# Shaping a minibinder against a bacterial methyltransferase

The target is a TIGR04325 family methyltransferase from Burkholderiaceae, or possibly one domain of it. The site spans helices, loops and a stretch of strand, mixing aromatic side chains with charged ones.

Target sequence: MGAFAWMHGALDALHDAPGVWHLRRASAERKFAANTRSNLFRGVFDSAEAALASAPKTRPLSYDNADSAELYLRRLKIDDYDHPSMFWLQNGFQAGLRSVVDLGGSVGIKYFAFSPFIDFPADLRWRVIDMPAVARRGREFAASRGAPSHLSFSDDVADIDGIDMLFVSGTLQYLPQTLDQILASLARKPRRIVVNTTAIHPTRDFFTLNSIGTAFCAYRVQSRDRFVDSVLAQGYTLRDEWRNIGKQLRLPFSPGHGLEDYKGFCFEASA

Starting minibinder, 77 residues: MYEEYYNDKKLLNILKAFFKDYLGEDFKDDEELKRKLEKAKYDEWLDFHVRGIIFMKMGINEESLKEYIEWLKSKKR

Co-folded model of the target and the binder:
Amino acid sequence: MGAFAWMHGALDALHDAPGVWHLRRASAERKFAANTRSNLFRGVFDSAEAALASAPKTRPLSYDNADSAELYLRRLKIDDYDHPSMFWLQNGFQAGLRSVVDLGGSVGIKYFAFSPFIDFPADLRWRVIDMPAVARRGREFAASRGAPSHLSFSDDVADIDGIDMLFVSGTLQYLPQTLDQILASLARKPRRIVVNTTAIHPTRDFFTLNSIGTAFCAYRVQSRDRFVDSVLAQGYTLRDEWRNIGKQLRLPFSPGHGLEDYKGFCFEASA
Amino acid sequence: MYEEYYNDKKLLNILKAFFKDYLGEDFKDDEELKRKLEKAKYDEWLDFHVRGIIFMKMGINEESLKEYIEWLKSKKR
């Protein structure tokens, strides 16, 4: 065994020493508090309230904010893990479904990103639901891109009621309600639900604190079986499930709680 | 990113079948397919299909993969 291997072993042992562990944790906490650019996570909590209570005082807690048009234009792209979502939406259109709620869809990012690649029906209705400032910016953004007559924006979750398909991408982890709670509040539930980019742990339910660079947000991570069973209890069957390969949740100092990938799902209303 | 998957024989066979059905193109071996893939990455429409097949094969169940491939075959430029 060469000196090179000896050096790596010695460095590993230093990282695991109790004094070094505390220094590493303190350093990580300082980086988390000072974060301005990265999407970082830390801590394991029993509630959104506990996660938010733990936040450093260096950034505001999450709030309704709009981004620049330049930033939205850069986000107009298809991620590799969007392909199953596009398939199930297109499959729904081919089966006669016409109306879509895009919950947390920002300024219509996925509507615009998908439109060159999937066949929108002539009688499509696409409604983005987001926070009030984001919805207002969405109307402006859509106007600058040709104001498609079938694209609209709302800030009211009640506007899901009676829609054919619910599309939820990258959103559930930030909501105060779980998906089953939202569904239980509706008089006319959607016939299809397409979920993507959602933080699903194989066995654990917990909250973490998310730093998005400009704010701290509570972040819900749901166990796979509890999440799926809760939606099925609202009158659905699981049609499909996929991994968002390459999208990870890195949770330092919390072994067993990180995610190797996020998840997506297609649920269909039972006959 | 295609190159990461060039040793996945099952995926390459799926891609050969896709190109045969979609474009009428036969490949005598994996090397001909790889040459096609190197060109396809610069064609936005083909790249969309190839990336879709790769990701679905890696991340979705086999029944959905069959339906997805049939959907991709139905789409024309």
């Amino acid at each position: 065994m060469g000196a090179f291997a000896w050096m790596h072993g010695a460095l590993d042992a230093l990282h695991d020493a109790p004094g070094v562990w505390h220094l590493r944790r303190a350093s990580a906490e300082r980086k988390f508090a000072a974060n301005t650019r990265s999407n970082l996570f830390r801590g394991v909590f029993d509630s959104a309230e506990a996660a938010l209570a733990s936040a450093p005082k260096t950034r505001p807690l999450s709030y309704d904010n709009a981004d620049s048009a330049e930033l939205y234009l850069r986000r107009l792209k298809i991620d590799d893990y969007d392909h199953p979502s596009m398939f199930w939406l297109q499959n729904g259109f081919q089966a006669g479904l016409r109306s879509v709620v895009d919950l947390g869809g920002s300024v219509g990012i996925k509507y615009f990103a998908f439109s060159p690649f999937i066949d929108f029906p002539a009688d499509l209705r696409w409604r983005v639901i987001d926070m009030p400032a984001v919805a207002r910016r969405g109307r402006e953004f859509a106007a600058s891109r040709g104001a498609p007559s079938h694209l609209s924006f709302s800030d009211d979750v009640a506007d899901i009621d009676g829609i054919d398909m619910l599309f939820v991408s990258g959103t559930l982890q930030y909501l105060p309600q779980t998906l089953d709670q939202i569904l239980a509040s509706l008089a006319r539930k959607p016939r299809r639900i397409v979920v993507n980019t959602t933080a699903i742990h194989p066995t654990r339910d917990f909250f973490t604190l998310n730093s998005i660079g400009t704010a701290f947000c509570a972040y819900r991570v749901q166990s796979r079986d509890r999440f799926v069973d809760s939606v099925l209890a609202q009158g659905y069957t699981l049609r499909d499930e996929w991994r968002n390969i390459g999208k990870q949740l890195r949770l330092p100092f919390s072994p067993g709680h990180g995610l190797e990938d996020y998840k997506g799902f297609c649920f269909e209303a039972s006959a | 990113m295609y190159e990461e998957y060039y040793n996945d024989k099952k995926l390459l066979n799926i891609l050969k079948a896709f190109f045969k059905d979609y474009l009428g193109e036969d490949f005598k071996d994996d090397e001909e397919l790889k040459r096609k893939l190197e060109k396809a990455k610069y064609d936005e429409w083909l790249d969309f299909h190839v990336r879709g097949i790769i990701f679905m094969k890696m991340g979705i169940n086999e029944e959905s993969l069959k339906e997805y491939i049939e959907w991709l075959k139905s789409k024309k430029r």

All structures and binding outcomes here are computed predictions, not measurements. The binder meets the target through helices 4 and 5 and their connecting loop. Each round alters the parent, meaning the best design so far, and only improvements are carried forward.

## Helix 4 and its surroundings

Round 1: What do E44R and F55L do together?

Result: The pair scores below the parent. Binder position 44 loses its faint touch on target Phe117, while Leu55 keeps the phenylalanine's contacts with target Asp80 and Ile245. Either change could be responsible.

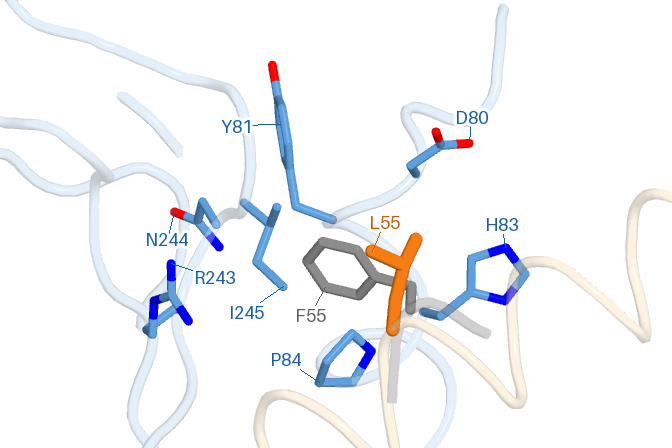
F55L near target Asp80 and Ile245, with the old side chain gray, the new one orange and target residues blue. Dashes in these pictures mark polar contacts in a single prediction; some don't hold up in repeat predictions, and the text doesn't count them.

Round 2: How does R51K fare?

Result: It scores about level with the parent and is not kept. Lysine preserves arginine's salt bridge to target Asp80, suggesting that either positive side chain serves.

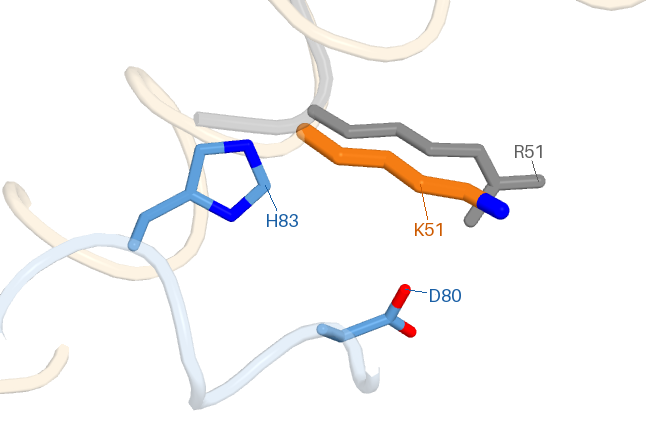
R51K beside target Asp80 and His83.

Round 3: What happens with F55R?

Result: The change is predicted to impair binding severely. The binder's Phe55 rests against target Asp80 and Ile245, but with arginine the binder cannot be placed reliably. A nearby acid is apparently not enough to make a positive charge fit.

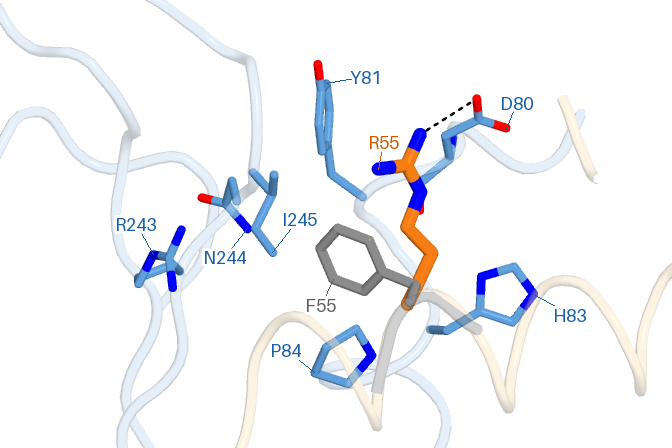
F55R among target Asp80, Arg243 and Ile245.

Round 4: What about G52L in helix 4 with Y68V in helix 5?

Result: This design scores far below the parent. Binder Gly52 grazes target His83, while Tyr68 hydrogen-bonds to that histidine and lies against it and target Phe87. The variant has no dependable pose, perhaps through crowding by leucine, loss of the tyrosine ring, or both.

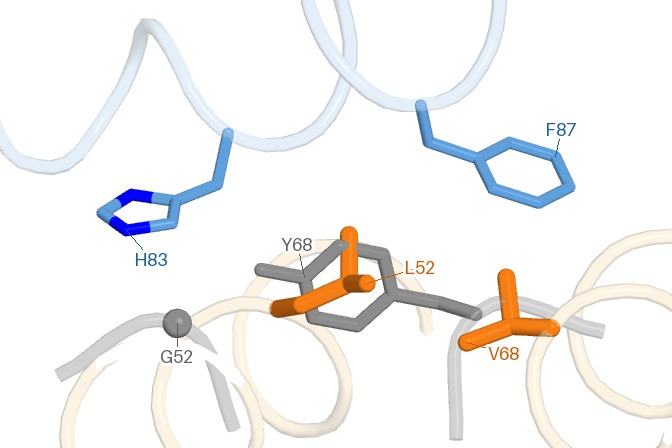
G52L and Y68V with target His83 and Phe87.

Round 5: How does the larger ring of F55W do?

Result: Predicted binding diminishes sharply. No trustworthy arrangement replaces the phenylalanine's fit against target Asp80 and Ile245. Tryptophan may be too bulky here.

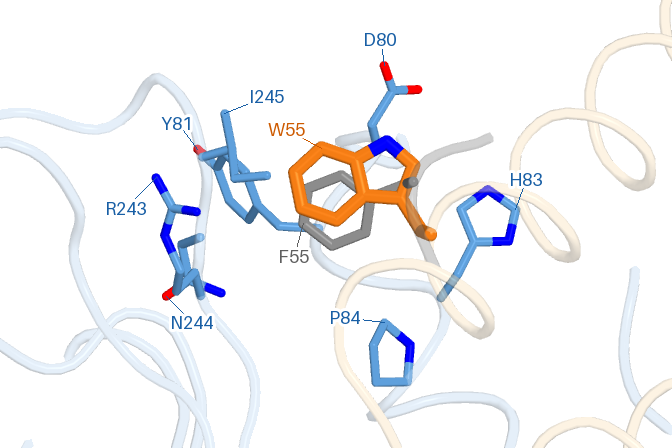
F55W near target Asp80, Tyr81 and Ile245.

Round 6: What does G59L do at the end of helix 4?

Result: It scores far below the parent. Binder Gly59 skims the target strand from Glu241 to Arg243, whereas leucine presses on target Trp242. Glycine, having no side chain, probably permits a close approach that leucine obstructs.

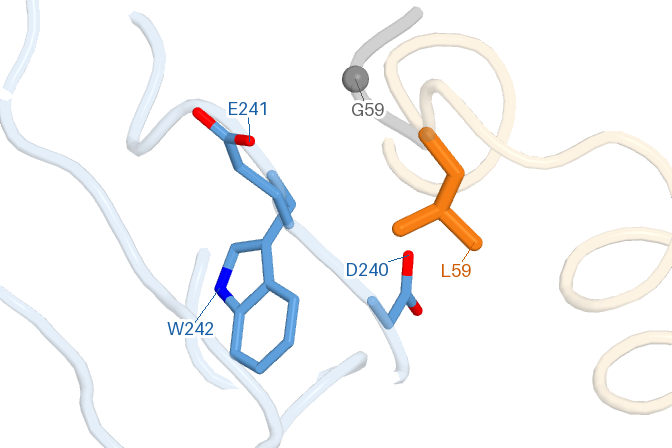
G59L by target Asp240, Glu241 and Trp242, with the old binder laid onto the new pose.

Round 7: How does the amide of F55Q do?

Result: It is predicted to improve binding, and this design becomes the parent. Glutamine stays against target Asp80 but lets go of Ile245. The contacts alone do not explain the gain, though a flexible, neutral, polar group may suit this partly polar spot.

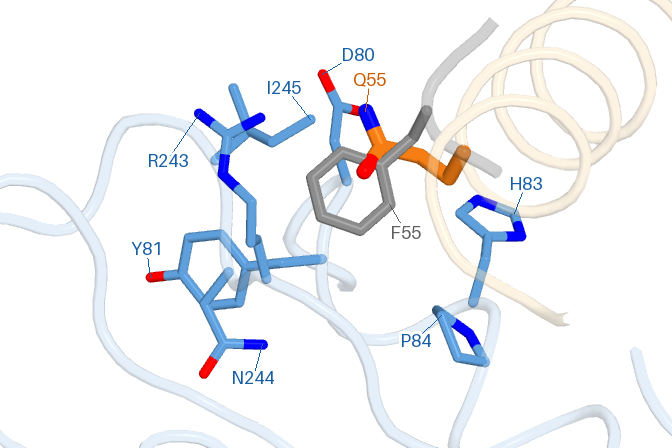
F55Q among target Asp80, Arg243 and Ile245.

Round 8: What follows from Q55Y plus I60G in the loop?

Result: Together they are predicted to diminish binding. Tyrosine reaches target Tyr81 and Ile245 as well as Asp80, but glycine gives up isoleucine's hold on target Pro84 and Asp240. The two effects cannot be separated.

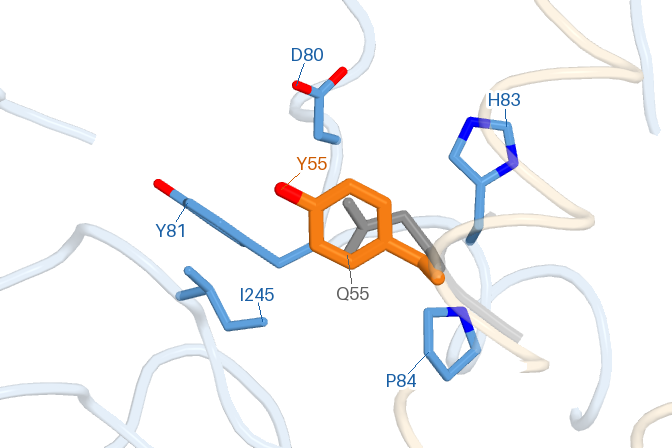
Q55Y with target Asp80, Tyr81 and Ile245.

## The aromatic patch and the scaffold behind it

Round 9: What is the effect of W45V?

Result: The variant falls far below the parent. Binder Trp45 leans on target Phe117, and valine makes no lasting contact. Its short branch probably cannot span the gap that the broad ring fills.

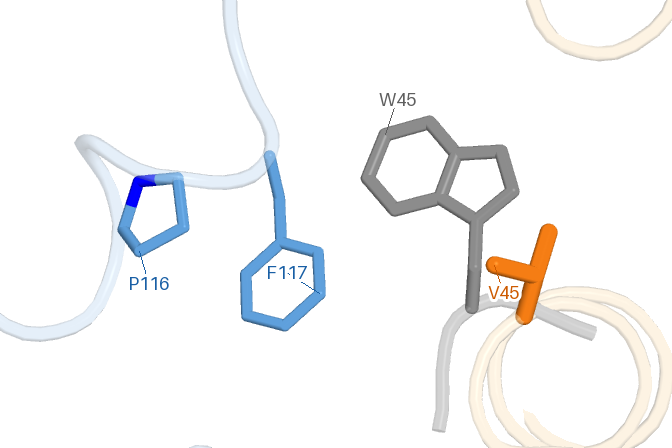
W45V beside target Pro116 and Phe117.

Round 10: What does A17E do in helix 2?

Result: It is predicted to impair binding. Neither alanine nor glutamate steadily touches the target. Contacts elsewhere come and go, including a lost salt bridge from binder Glu67 to target Arg239, so the effect is presumably indirect.

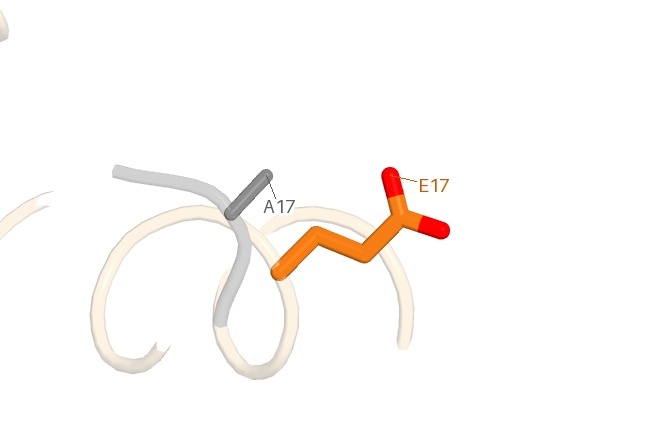
A17E, with no target residue close enough to draw.

Round 11: How does W71F fare in helix 5?

Result: Predicted binding drops steeply. Like tryptophan, phenylalanine meets target Gln90, and it adds Ile118. Meanwhile binder Ser64 leaves target Trp88, and binder Glu67 loses its bridge to target Arg239. The larger ring may help seat the whole helix.

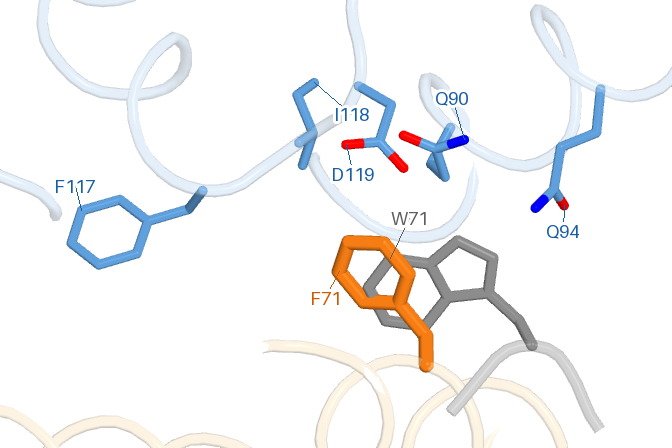
W71F near target Gln90, Phe117 and Ile118.

Round 12: What happens with E44A?

Result: It scores below the parent. In this parent, binder Glu44 lies against target Phe117, a contact alanine lacks. Glutamate's carbon stem may supply useful packing despite its charged tip.

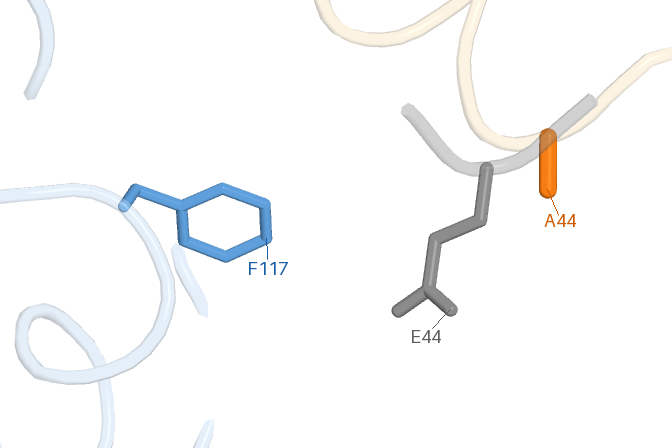
E44A next to target Phe117.

Round 13: What comes of F48M?

Result: The change is predicted to diminish binding greatly. Binder Phe48 nestles among target Ile78, His83, Met86 and Phe117, and methionine loses touch with Met86. Both side chains are hydrophobic, so the pocket seems to prefer a rigid, flat ring.

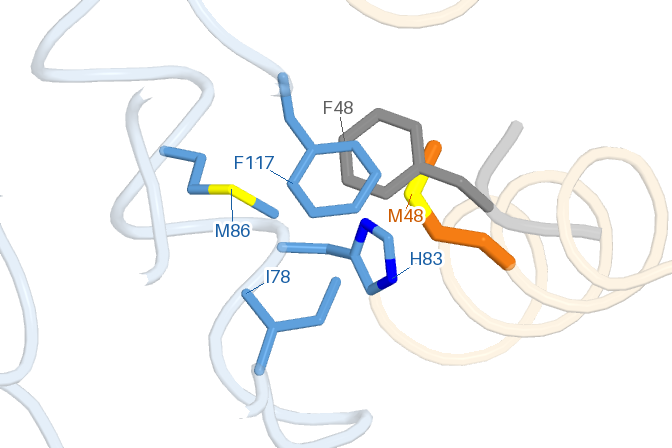
F48M among target Ile78, His83, Met86 and Phe117.

## The connecting loop and its flanking helices

Round 14: What does I60N do?

Result: It is predicted to boost binding and joins F55Q in the parent. Isoleucine simply rests on target Pro84 and Asp240. Asparagine keeps the proline contact, adds target Trp242 and hydrogen-bonds to Asp240, plausibly giving that acid a more suitable neighbour. Binder Gln55 now also touches target Tyr81 and Pro84 and hydrogen-bonds to the backbone of target Arg243.

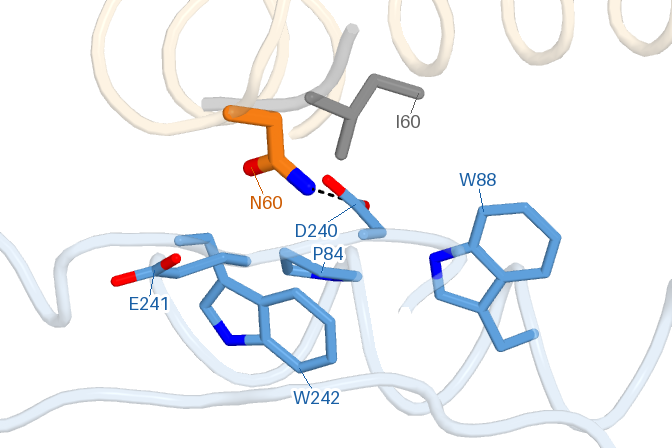
I60N with target Pro84, Asp240 and Trp242.

Round 15: How do R51K and M58F fare together?

Result: They score above the parent, and both are carried forward. Lysine retains the salt bridge to target Asp80, and phenylalanine retains methionine's backbone hydrogen bond to target Arg243, so these contacts leave the gain unexplained. R51K alone makes little difference in round 2, which hints at M58F, but that comparison uses a different parent.

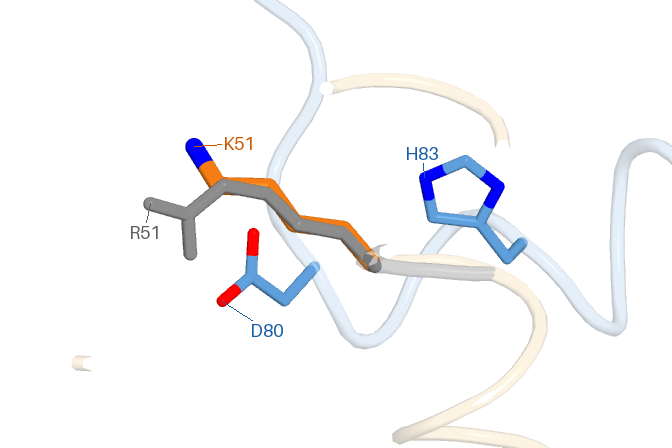
R51K facing target Asp80 and His83.

Round 16: What about W45F with W71Q?

Result: The pair is predicted to impair binding heavily. In the parent, binder Trp45 meets target Phe117, and binder Trp71 meets target Phe87 and Gln90. Without them, no reliable pose emerges. That fits the earlier losses at both positions, though neither change is isolated here.

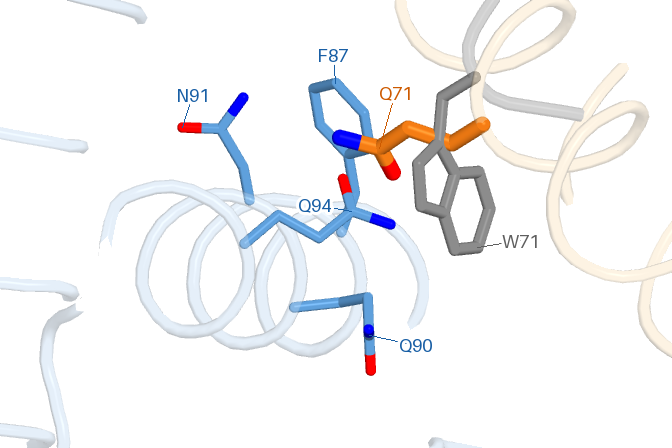
W71Q near target Phe87 and Gln90, with the variant laid onto the earlier design's pose.

Round 17: What is the effect of N60Q?

Result: It scores far below the parent. Glutamine loses asparagine's contacts with target Pro84, Asp240 and Trp242, and the backbone hydrogen bonds from binder Phe58 and Gly59 to target Arg243 vanish too. The same amide on a chain one carbon longer appears not to fit.

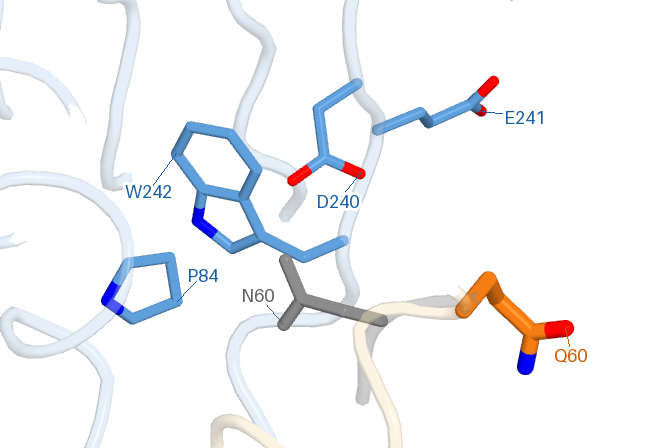
N60Q by target Pro84, Asp240 and Trp242.

## The whole interface

The best design comes from round 15. It carries R51K, F55Q, M58F and I60N, scores far above the start, and has a confidently predicted interface.

Final sequence: MYEEYYNDKKLLNILKAFFKDYLGEDFKDDEELKRKLEKAKYDEWLDFHVKGIIQMKFGNNEESLKEYIEWLKSKKR

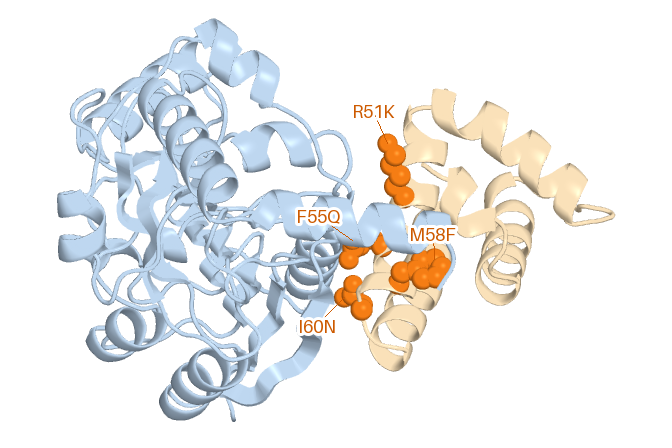
The final complex, with the target pale blue, the binder pale orange and side chains that differ from the start as orange spheres.

The predictions favor large aromatic side chains on one side of the site: binder Trp45 against target Phe117, binder Phe48 in the pocket around target His83 and Met86, and binder Trp71 across target Phe87 and Gln90. Every smaller replacement tried at these positions carries a large predicted cost. Binder Glu44 also seems worth keeping, as does Tyr68, though the tyrosine is only changed as part of a pair.

Toward the target's strand, they favor neutral polar groups of suitable length: glutamine at binder position 55, reaching the backbone of target Arg243, and asparagine at 60, bonding to target Asp240. Glycine at 59 appears to let the backbones meet. Complementary charges complete the modelled interface, with binder Lys51, Glu67 and Lys75 pairing with target Asp80, Arg239 and Asp119, respectively.

For predicted binding, the changes to avoid are shrinking the aromatic anchors, placing arginine or tryptophan at binder position 55, adding leucine's bulk at 59, and lengthening the amide at 60.